Designing a nanobody against a Marinobacter DUF4367 protein

The target is a DUF4367 domain-containing protein from Marinobacter, possibly just one domain of it. The site spans strands, helices and short stretches of loop, mixing nonpolar and charged side chains.

Target sequence: MKRSCTLLLLSLLFSTAACSSPPVKNTQYDALTAEHVAQFSLSPVATLRIPIEDLSGVKVIGGQGLTFIYPDGSNLYFQSVMASAMGFPDANLHDWPLYLFGLKSGEGSDDAFVQEAMKSKRYVVDEDIAPREIRVFPTHNGKGYWALGPEKSLIVLTDENDTSQLIMINVSGMSEVQIKEIIKGVI

Starting nanobody (VHH): QVQLQESGGGLVQAGDSLRLSCAASGRDSSIPAMGWFRQAPGKEREFVAASSFITNYADSVKGRFTISRNNAKNTVYLQMNSLKPEDTAVYYCVAQRGGVFLGGNPYGFNLYWGQGTQVTVSS

Here is the predicted structure of the unmutated complex.
């Protein structure tokens, strides 16, 4: 069961310090086993593989990343985010998902990068995604992080050899099983 | 809790300029990322420009459009120069609370959208 500070304030007590973070679970995922896959590359190190049969009726729209719009209205956005584009060209982006998903505390920091990660945690993760669980998993060249919400998920992938880039996957309207298949295609 | 009001759209000739404005209001009015998307008939919404920690532009408008903002008024502006018939679209103001980069994702999280303002560029 997901816990939310916003929902609990009306029925219980105004104990804002008592809001619990979602549980963190270490997991592992097998690689995609589909016989025929399409590959979508943002760069030599950022490729999403999707079984061809799962692309029937899907629109793929290019831009700053790739937007996949499924016939049922669900969607997926696959992007690479550079530290320079975030306004923090010297930051170690391996730390960003740690603050974003509450694995490391940034409360009271005067570091602009940490402050911005904590704003993103509050508004994007806690208030919008409202995850019931945070999952951490290995990839072939780094780590993945999954904030699993009731309607939305955010997946962040790091590259152990590159502190200046993150891979981000925003998902809306997909089941946990569907999102696991997406993750198998990017590990 | 964020309300966005666009203005400044209209009908112009190719080569003309137009300036769009978008004022943000509502509770918690400090809005770190604001920008513009557009939607032409029969097409998906596409990113145009964003002002957040840095400015960012779609390739199709670089050098012609300039985004700027007045933080005291919580207002973002889009100066559109050298307009082309291909720029004809409804232009939507967008704001994101807690985002560091308002990129090309029209399905981004915690987005607030204006009602849109029509820009029509005749040849």
């Amino acid at each position: 069961m997901k816990r939310s500070c916003t929902l609990l304030l009306l029925s219980l007590l105004f104990s804002t310090a008592a809001c619990s973070s979602p549980p963190v679970k270490n997991t592992q995922y097998d690689a995609l086993t589909a016989e025929h896959v399409a590959q979508f590359s943002l760069s030599p190190v950022a490729t999403l593989r999707i079984p061809i049969e799962d692309l029937s009726g899907v629109k793929v729209i290019g831009g700053q990343g790739l937007t996949f719009i499924y016939p049922d209205g669900s969607n997926l956005y696959f992007q690479s985010v550079m530290a320079s584009a975030m306004g923090f060209p010297d930051a170690n982006l391996h730390d960003w998902p740690l603050y974003l998903f509450g694995l490391k505390s940034g409360e009271g920091s005067d570091d602009a990068f940490v402050q911005e990660a904590m704003k993103s945690k509050r508004y994007v993760v806690d208030e919008d995604i409202a995850p019931r669980e945070i999952r951490v998993f290995p990839t072939h060249n780094g780590k993945g992080y999954w904030a699993l919400g009731p309607e939305k998920s955010l997946i962040v992938l790091t590259d152990e050899n590159d502190t200046s880039q993150l891979i981000m996957i925003n998902v809306s309207g997909m089941s946990e099983v569907q999102i696991k298949e997406i993750i198998k295609g990017v590990i | 809790q964020v309300q966005l009001q666009e203005s400044g759209g209209g009908l112009v000739q190719a080569g003309d300029s137009l300036r769009l404005s978008c004022a943000a209001s509502g509770r918690d009015s400090s809005i770190p990322a604001m920008g513009w998307f557009r939607q032409a008939p029969g097409k998906e919404r596409e990113f145009v420009a964003a002002s957040s920690f840095i400015t960012n532009y779609a390739d199709s408008v670089k050098g012609r459009f300039t985004i700027s903002r007045n933080n005291a008024k919580n207002t973002v502006y889009l100066q559109m120069n050298s307009l082309k018939p291909e720029d004809t679209a409804v232009y939507y103001c967008v704001a994101q609370r807690g985002g560091v980069f308002l990129g090309g994702n029209p399905y981004g999280f915690n987005l607030y959208w204006g009602q849109g303002t029509q820009v029509t560029v005749s040849s």

Every structure and binding outcome here is a computational prediction, not a measurement. Residues are numbered sequentially along each chain, not by an antibody scheme. Each variant makes substitutions in the binder, starting from the best design so far, and they are carried forward only where stated.

In CDR1, Asp28 hydrogen-bonds to target Tyr123. What happens when p.Asp28Gly removes its side chain?

Result: Predicted binding is far weaker, and the binder cannot be placed reliably on the target. Losing the hydrogen bond may matter, as may the flexibility glycine adds to the loop.

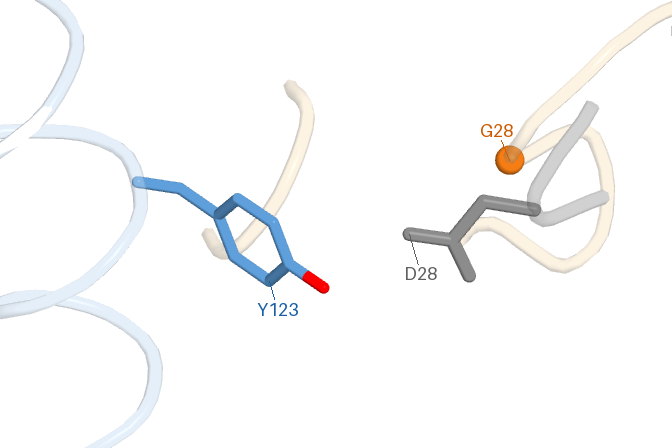
The p.Asp28Gly variant is overlaid on the earlier pose near target Tyr123, with the old side chain gray, the new residue orange and the target blue. These views use one predicted model apiece and draw its polar contacts as dashes; the text goes by what most predictions agree on, which may be fewer bonds.

In CDR3, Asn110 rests against target Tyr123 and hydrogen-bonds to that residue's backbone, while its own backbone bonds to target Asp128. How does p.Asn110Ser fare?

Result: It comes out far ahead in the prediction and becomes the best design so far. Ser110 keeps the backbone bond and trades Tyr123 for target Val124. The smaller side chain probably lets the loop settle better against the helix.

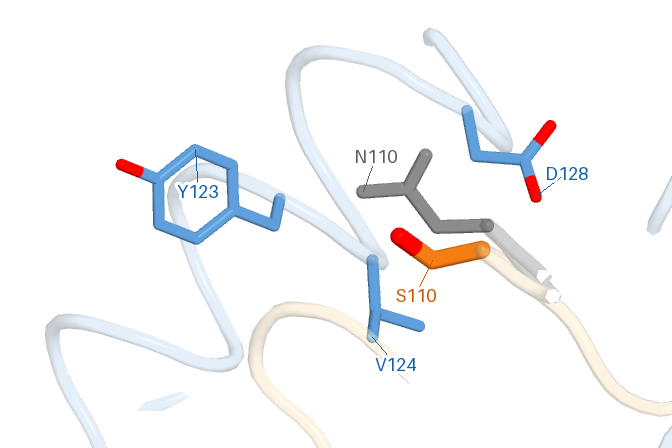
Substitution p.Asn110Ser is shown with target Tyr123, Val124 and Asp128.

Phe53 in CDR2 now lies against target Met86, Gly87 and Glu116. What does a positive charge, from p.Phe53Arg, do here?

Result: Predicted binding is stronger, and Arg53 is carried forward. It touches target Phe88 instead. Arginine's flat, charged tip can pair well with an aromatic ring, which may explain the gain.

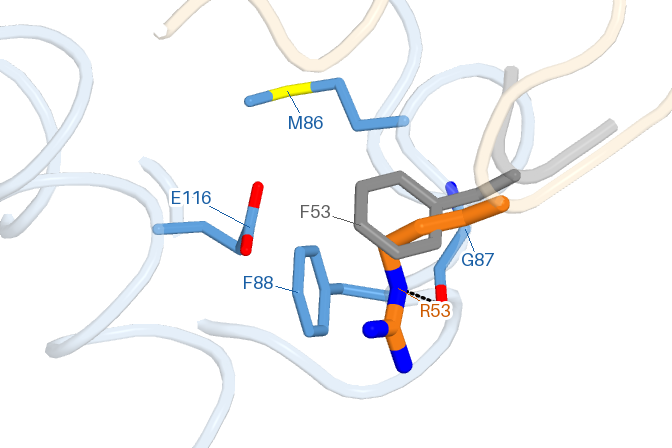
Substitution p.Phe53Arg is shown with target Met86, Gly87, Phe88 and Glu116.

Val100 in CDR3 touches target Met86, Trp96 and Glu116. What comes of enlarging it with p.Val100Phe?

Result: The prediction is about level, so valine stays. Phe100 contacts Met86 and Trp96 but not Glu116, and the extra bulk apparently offers no net benefit.

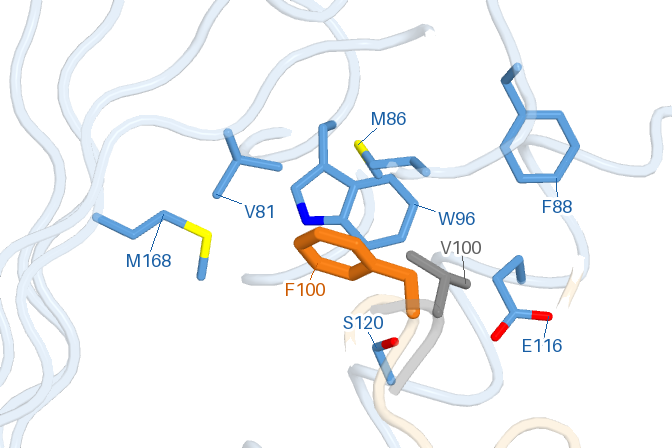
Substitution p.Val100Phe appears among target residues including Met86, Trp96 and Glu116.

Phe109 in CDR3 sits among target Val124, Ile129, Lys152, Ser153 and Asn170. How does p.Phe109Leu, still nonpolar but without a ring, compare?

Result: It is inferior by the score. Leu109 keeps Val124, Ile129 and Lys152 and adds target Asp128, but loses Ser153 and Asn170. Binder Val100 also leaves target Glu116. Leucine seems unable to span this pocket between helix and strands as the ring does.

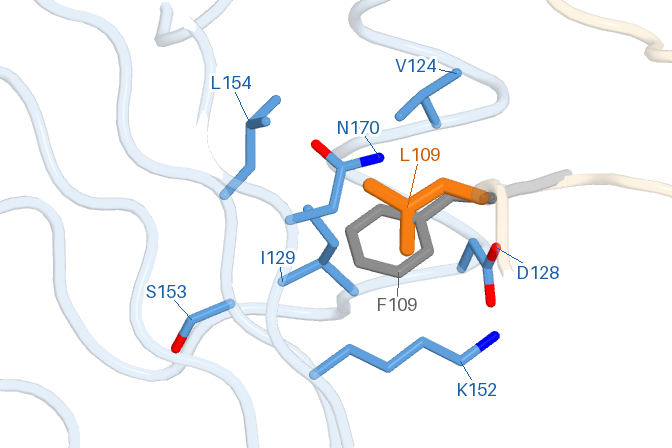
Substitution p.Phe109Leu appears among target residues including Val124, Ile129, Lys152 and Asn170.

Arg53 in CDR2 leans on target Phe88. What follows from p.Arg53Thr, which makes it short and neutral?

Result: The variant falls behind in the prediction. Yet Thr53 keeps Phe88 and hydrogen-bonds to the backbone of target Met86, while binder Glu44 gains packing against target Lys59. The contacts do not explain the loss, though arginine's length or charge may count.

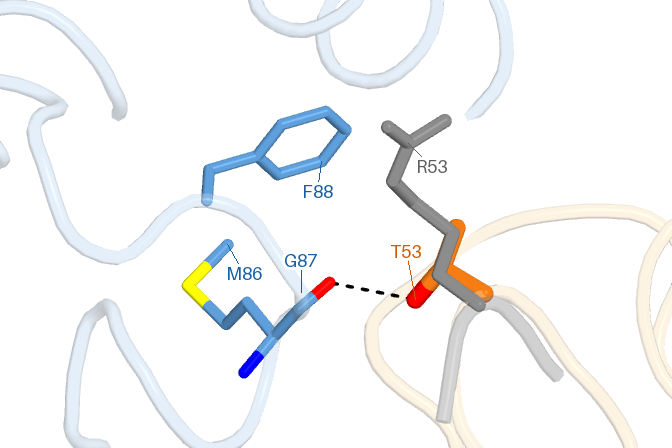
Substitution p.Arg53Thr is shown with target Met86, Gly87 and Phe88.

Phe109 in CDR3 reaches from target Val124 and Ile129 across to the strands. What is the effect of a small, branched residue, with p.Phe109Val?

Result: Predicted binding is weaker. Val109 touches only target Lys152 and Asn170. Binder Ser110 loses target Val124, although binder Phe101 picks up target Val81. The pocket is probably left underfilled.

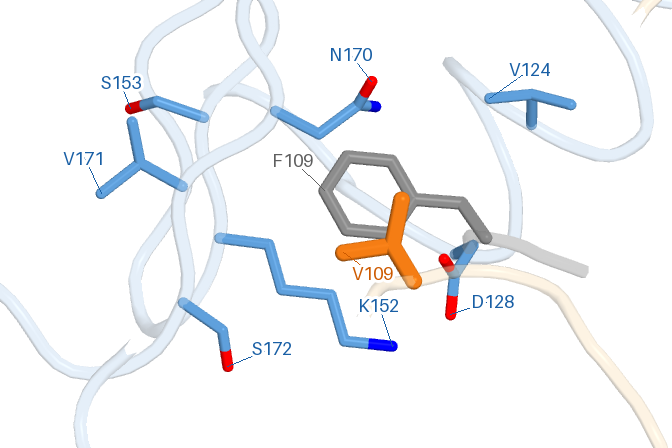
Substitution p.Phe109Val appears among target residues including Val124, Lys152 and Asn170.

Val100 in CDR3 still meets target Met86, Trp96 and Glu116. What if p.Val100Gly takes its side chain away?

Result: Predicted binding is essentially unchanged, and the variant is set aside. The Gly100 backbone hydrogen-bonds to Glu116, and binder Phe101 takes over Met86 and Trp96, which plausibly offsets the missing valine.

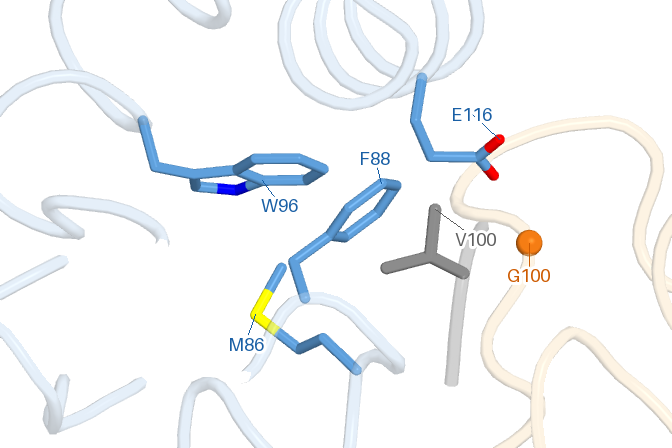
Substitution p.Val100Gly is shown with target Met86, Phe88, Trp96 and Glu116.

In CDR3, Arg97 lies against target Tyr123 and forms a salt bridge with target Glu127, while Phe101 touches target Ala85. How do p.Arg97Lys and p.Phe101Met fare together?

Result: The pair roughly ties by the score and is not kept. Lys97 holds Tyr123 without the salt bridge, and Met101 finds no consistent partner. The lost contacts look dispensable, though opposing effects could be cancelling.

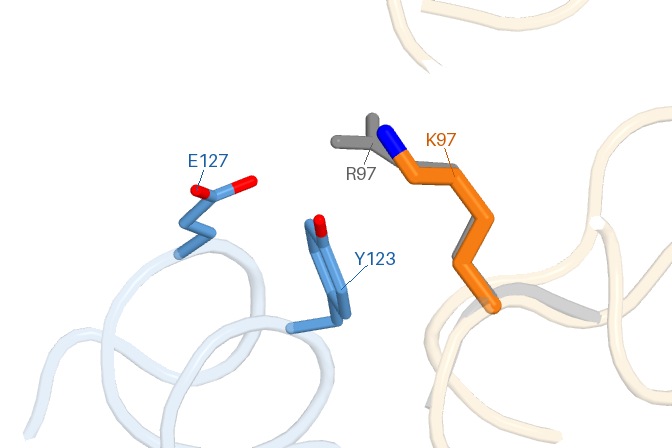
Substitution p.Arg97Lys is shown with target Tyr123 and Glu127.

What happens when p.Arg97Leu makes that CDR3 partner of target Tyr123 and Glu127 wholly nonpolar?

Result: The prediction hardly moves, so arginine remains. Leu97 keeps Tyr123 and gives up the salt bridge. Binder Arg27 gains Tyr123 but nears the like charge of target Arg122, and binder Val100 trades target Glu116 for Met168. Packing appears to matter more than charge at position 97.

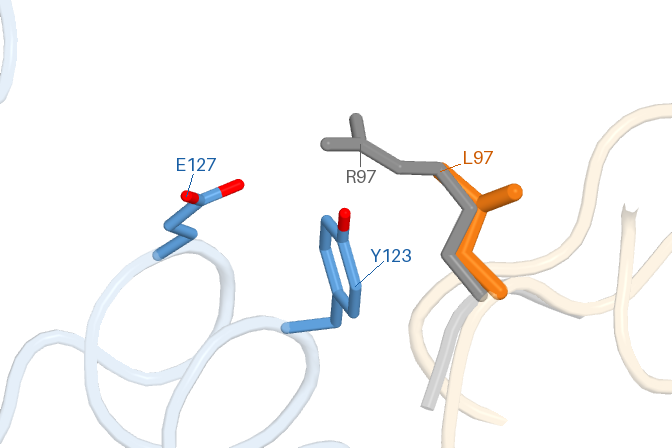
Substitution p.Arg97Leu is drawn beside target Tyr123 and Glu127.

The pocket around CDR3 Phe109 includes nonpolar target Val124 and Ile129 as well as charged Lys152. How does it respond to p.Phe109Lys?

Result: This variant is far inferior by the score. Lys109 only grazes target Asp128 and Lys152. Binder Ser110 loses both Val124 and its backbone bond to Asp128, and binder Val100 exchanges target Glu116 for Val81. A positive charge is probably costly to bury beside Lys152, unsettling the neighboring loop.

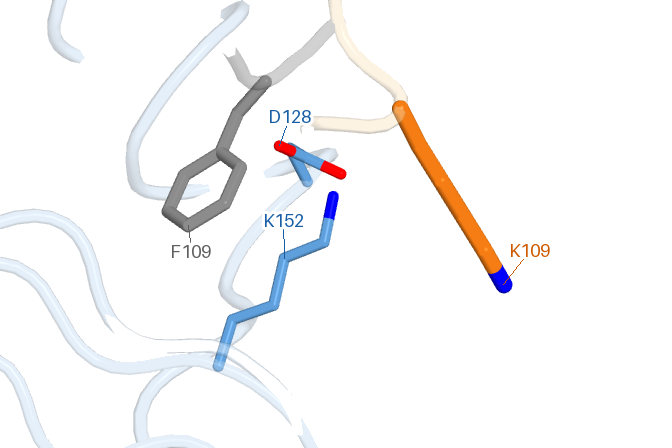
Substitution p.Phe109Lys is shown with target Asp128 and Lys152, the earlier binder overlaid on the new pose.

Arg97 in CDR3 reaches both target Tyr123 and Glu127. What does shortening it with p.Arg97Thr do?

Result: It comes out behind in the prediction. Thr97 still touches Tyr123, but the salt bridge goes, and binder Ser110 loses target Val124. Since lysine and leucine also lack the bridge, threonine's short, branched shape is the likelier cause.

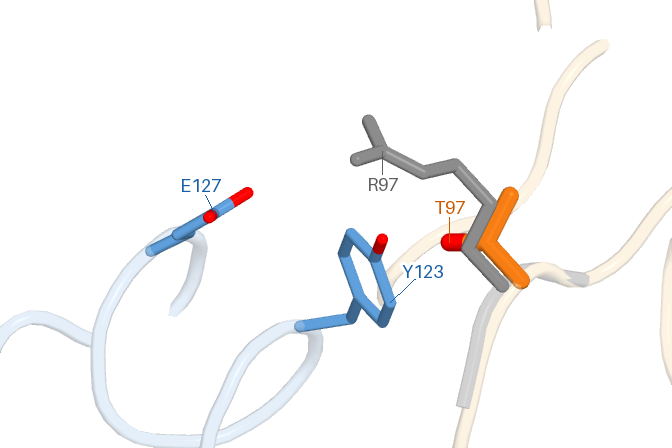
Substitution p.Arg97Thr is drawn beside target Tyr123 and Glu127.

Pro32 in CDR1 just brushes target Glu116, which CDR3 Val100 contacts along with target Met86 and Trp96. What do p.Pro32Thr and p.Val100Gly do in combination?

Result: Predicted binding is stronger, and both enter the best design so far. Thr32 rests against Glu116, and the Gly100 backbone hydrogen-bonds to it. Binder Ser30 gains target Tyr123, and binder Phe101 gains target Val81. Because p.Val100Gly alone is neutral, Thr32 seems to make the difference, perhaps by letting CDR1 fit the helix more closely. Whether it needs Gly100 is untested.

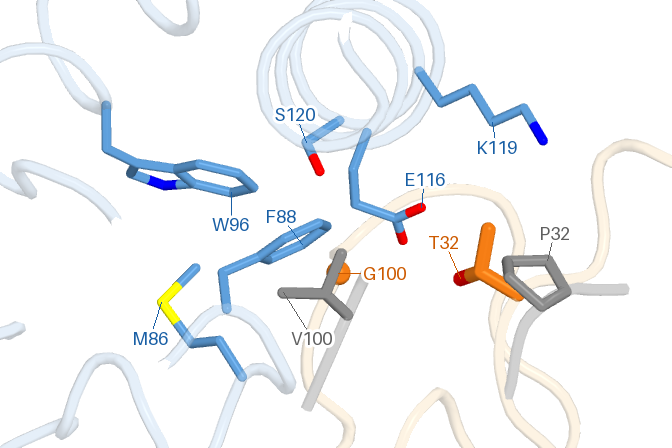
Substitutions p.Pro32Thr and p.Val100Gly appear among target residues including Met86, Trp96 and Glu116.

In this new setting, CDR2 Arg53 still touches target Phe88. How does restoring the starting residue with p.Arg53Phe compare?

Result: By the score, the reversion is inferior. Phe53 contacts target Met86, Gly87, Phe88 and Glu116, and binder Thr32 gains a hydrogen bond to Glu116. However, binder Phe47 loses target Gln64, and binder Phe101 loses target Val81. Broader local contact may come at the expense of fit elsewhere.

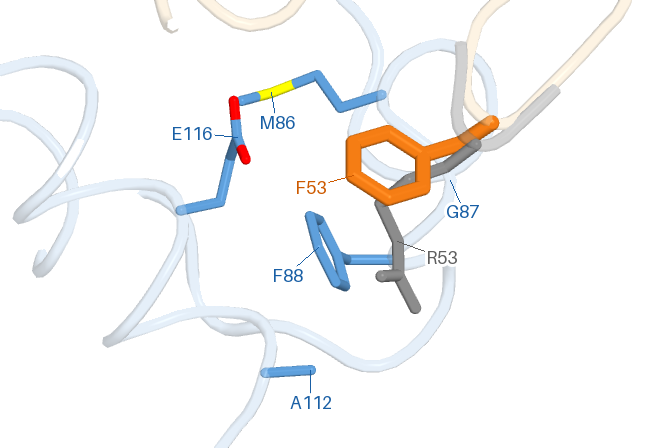
Substitution p.Arg53Phe is shown with target Met86, Gly87, Phe88, Ala112 and Glu116.

Ser30 in CDR1 touches target Tyr123, and Tyr107 in CDR3 lies across target strand residues Thr67, Ile69 and Asn75. What follows from p.Ser30Thr with p.Tyr107Val?

Result: The pair lands far behind in the prediction. Thr30 keeps Tyr123, but Val107 scarcely reaches target Thr67 and Tyr77. Binder Gly104 loses its backbone bond to target Gln64, and binder Ser110 loses target Val124 while gaining a hydrogen bond to target Asp128. The missing ring is a plausible cause, but neither substitution is tested alone.

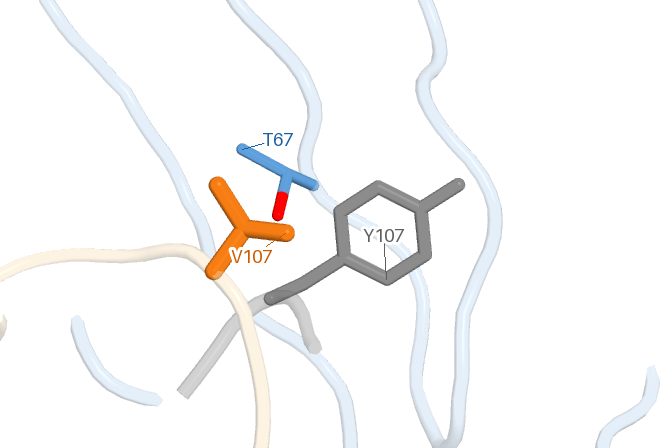
Substitution p.Tyr107Val is shown with target Thr67, the earlier binder overlaid on the new pose.

Ser30 in CDR1 and Asn105 in CDR3 meet target Tyr123 and Tyr77, respectively. What if p.Ser30Tyr and p.Asn105Tyr place a ring beside each?

Result: Predicted binding is much weaker, and no dependable arrangement of the complex emerges. Either ring might crowd the interface, but their effects cannot be separated.

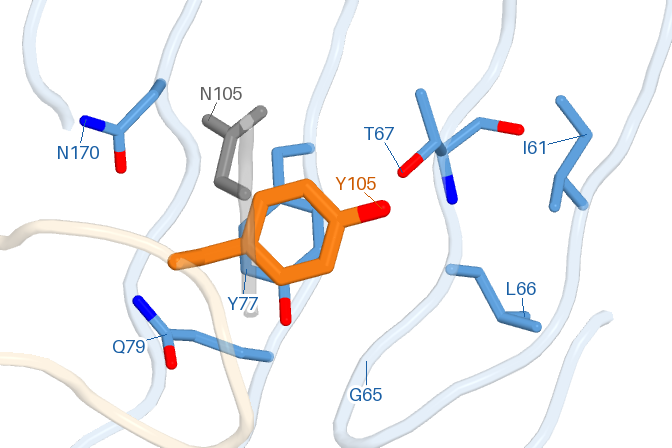
Substitution p.Asn105Tyr is overlaid on the earlier pose, near target residues including Thr67, Tyr77 and Gln79.

The best design overall carries p.Pro32Thr, p.Phe53Arg, p.Val100Gly and p.Asn110Ser. Its predicted binding is far stronger than the starting design's, and its interface is modelled with confidence.

Final sequence: QVQLQESGGGLVQAGDSLRLSCAASGRDSSITAMGWFRQAPGKEREFVAASSRITNYADSVKGRFTISRNNAKNTVYLQMNSLKPEDTAVYYCVAQRGGGFLGGNPYGFSLYWGQGTQVTVSS

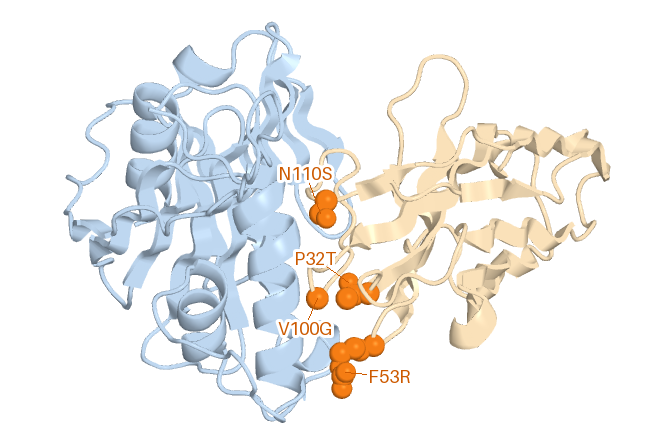
The whole final complex shows the target in pale blue, the binder in pale orange and the substituted side chains as orange spheres.

Against this target, the predictions favor an interface carried largely by the binder's CDR3. Position 109 wants a large nonpolar ring between target Val124, Ile129 and the strands, with a small serine at 110 whose backbone bonds to target Asp128. Position 97 accepts arginine or leucine against target Tyr123, and position 100 tolerates very different sizes. In the other loops, the predictions prefer arginine at 53 beside target Phe88, and threonine at 32 against target Glu116, at least alongside binder Gly100. Binder Tyr107 and Asn105 cover the strands and seem worth keeping, though the evidence comes only from paired substitutions. Framework Glu44 adds a salt bridge to target Lys59, of untested importance.

The predictions argue against glycine at binder position 28, smaller or positively charged residues at 109, threonine at 97, and threonine or phenylalanine at 53. They also disfavor Thr30 combined with Val107, and tyrosines at both 30 and 105.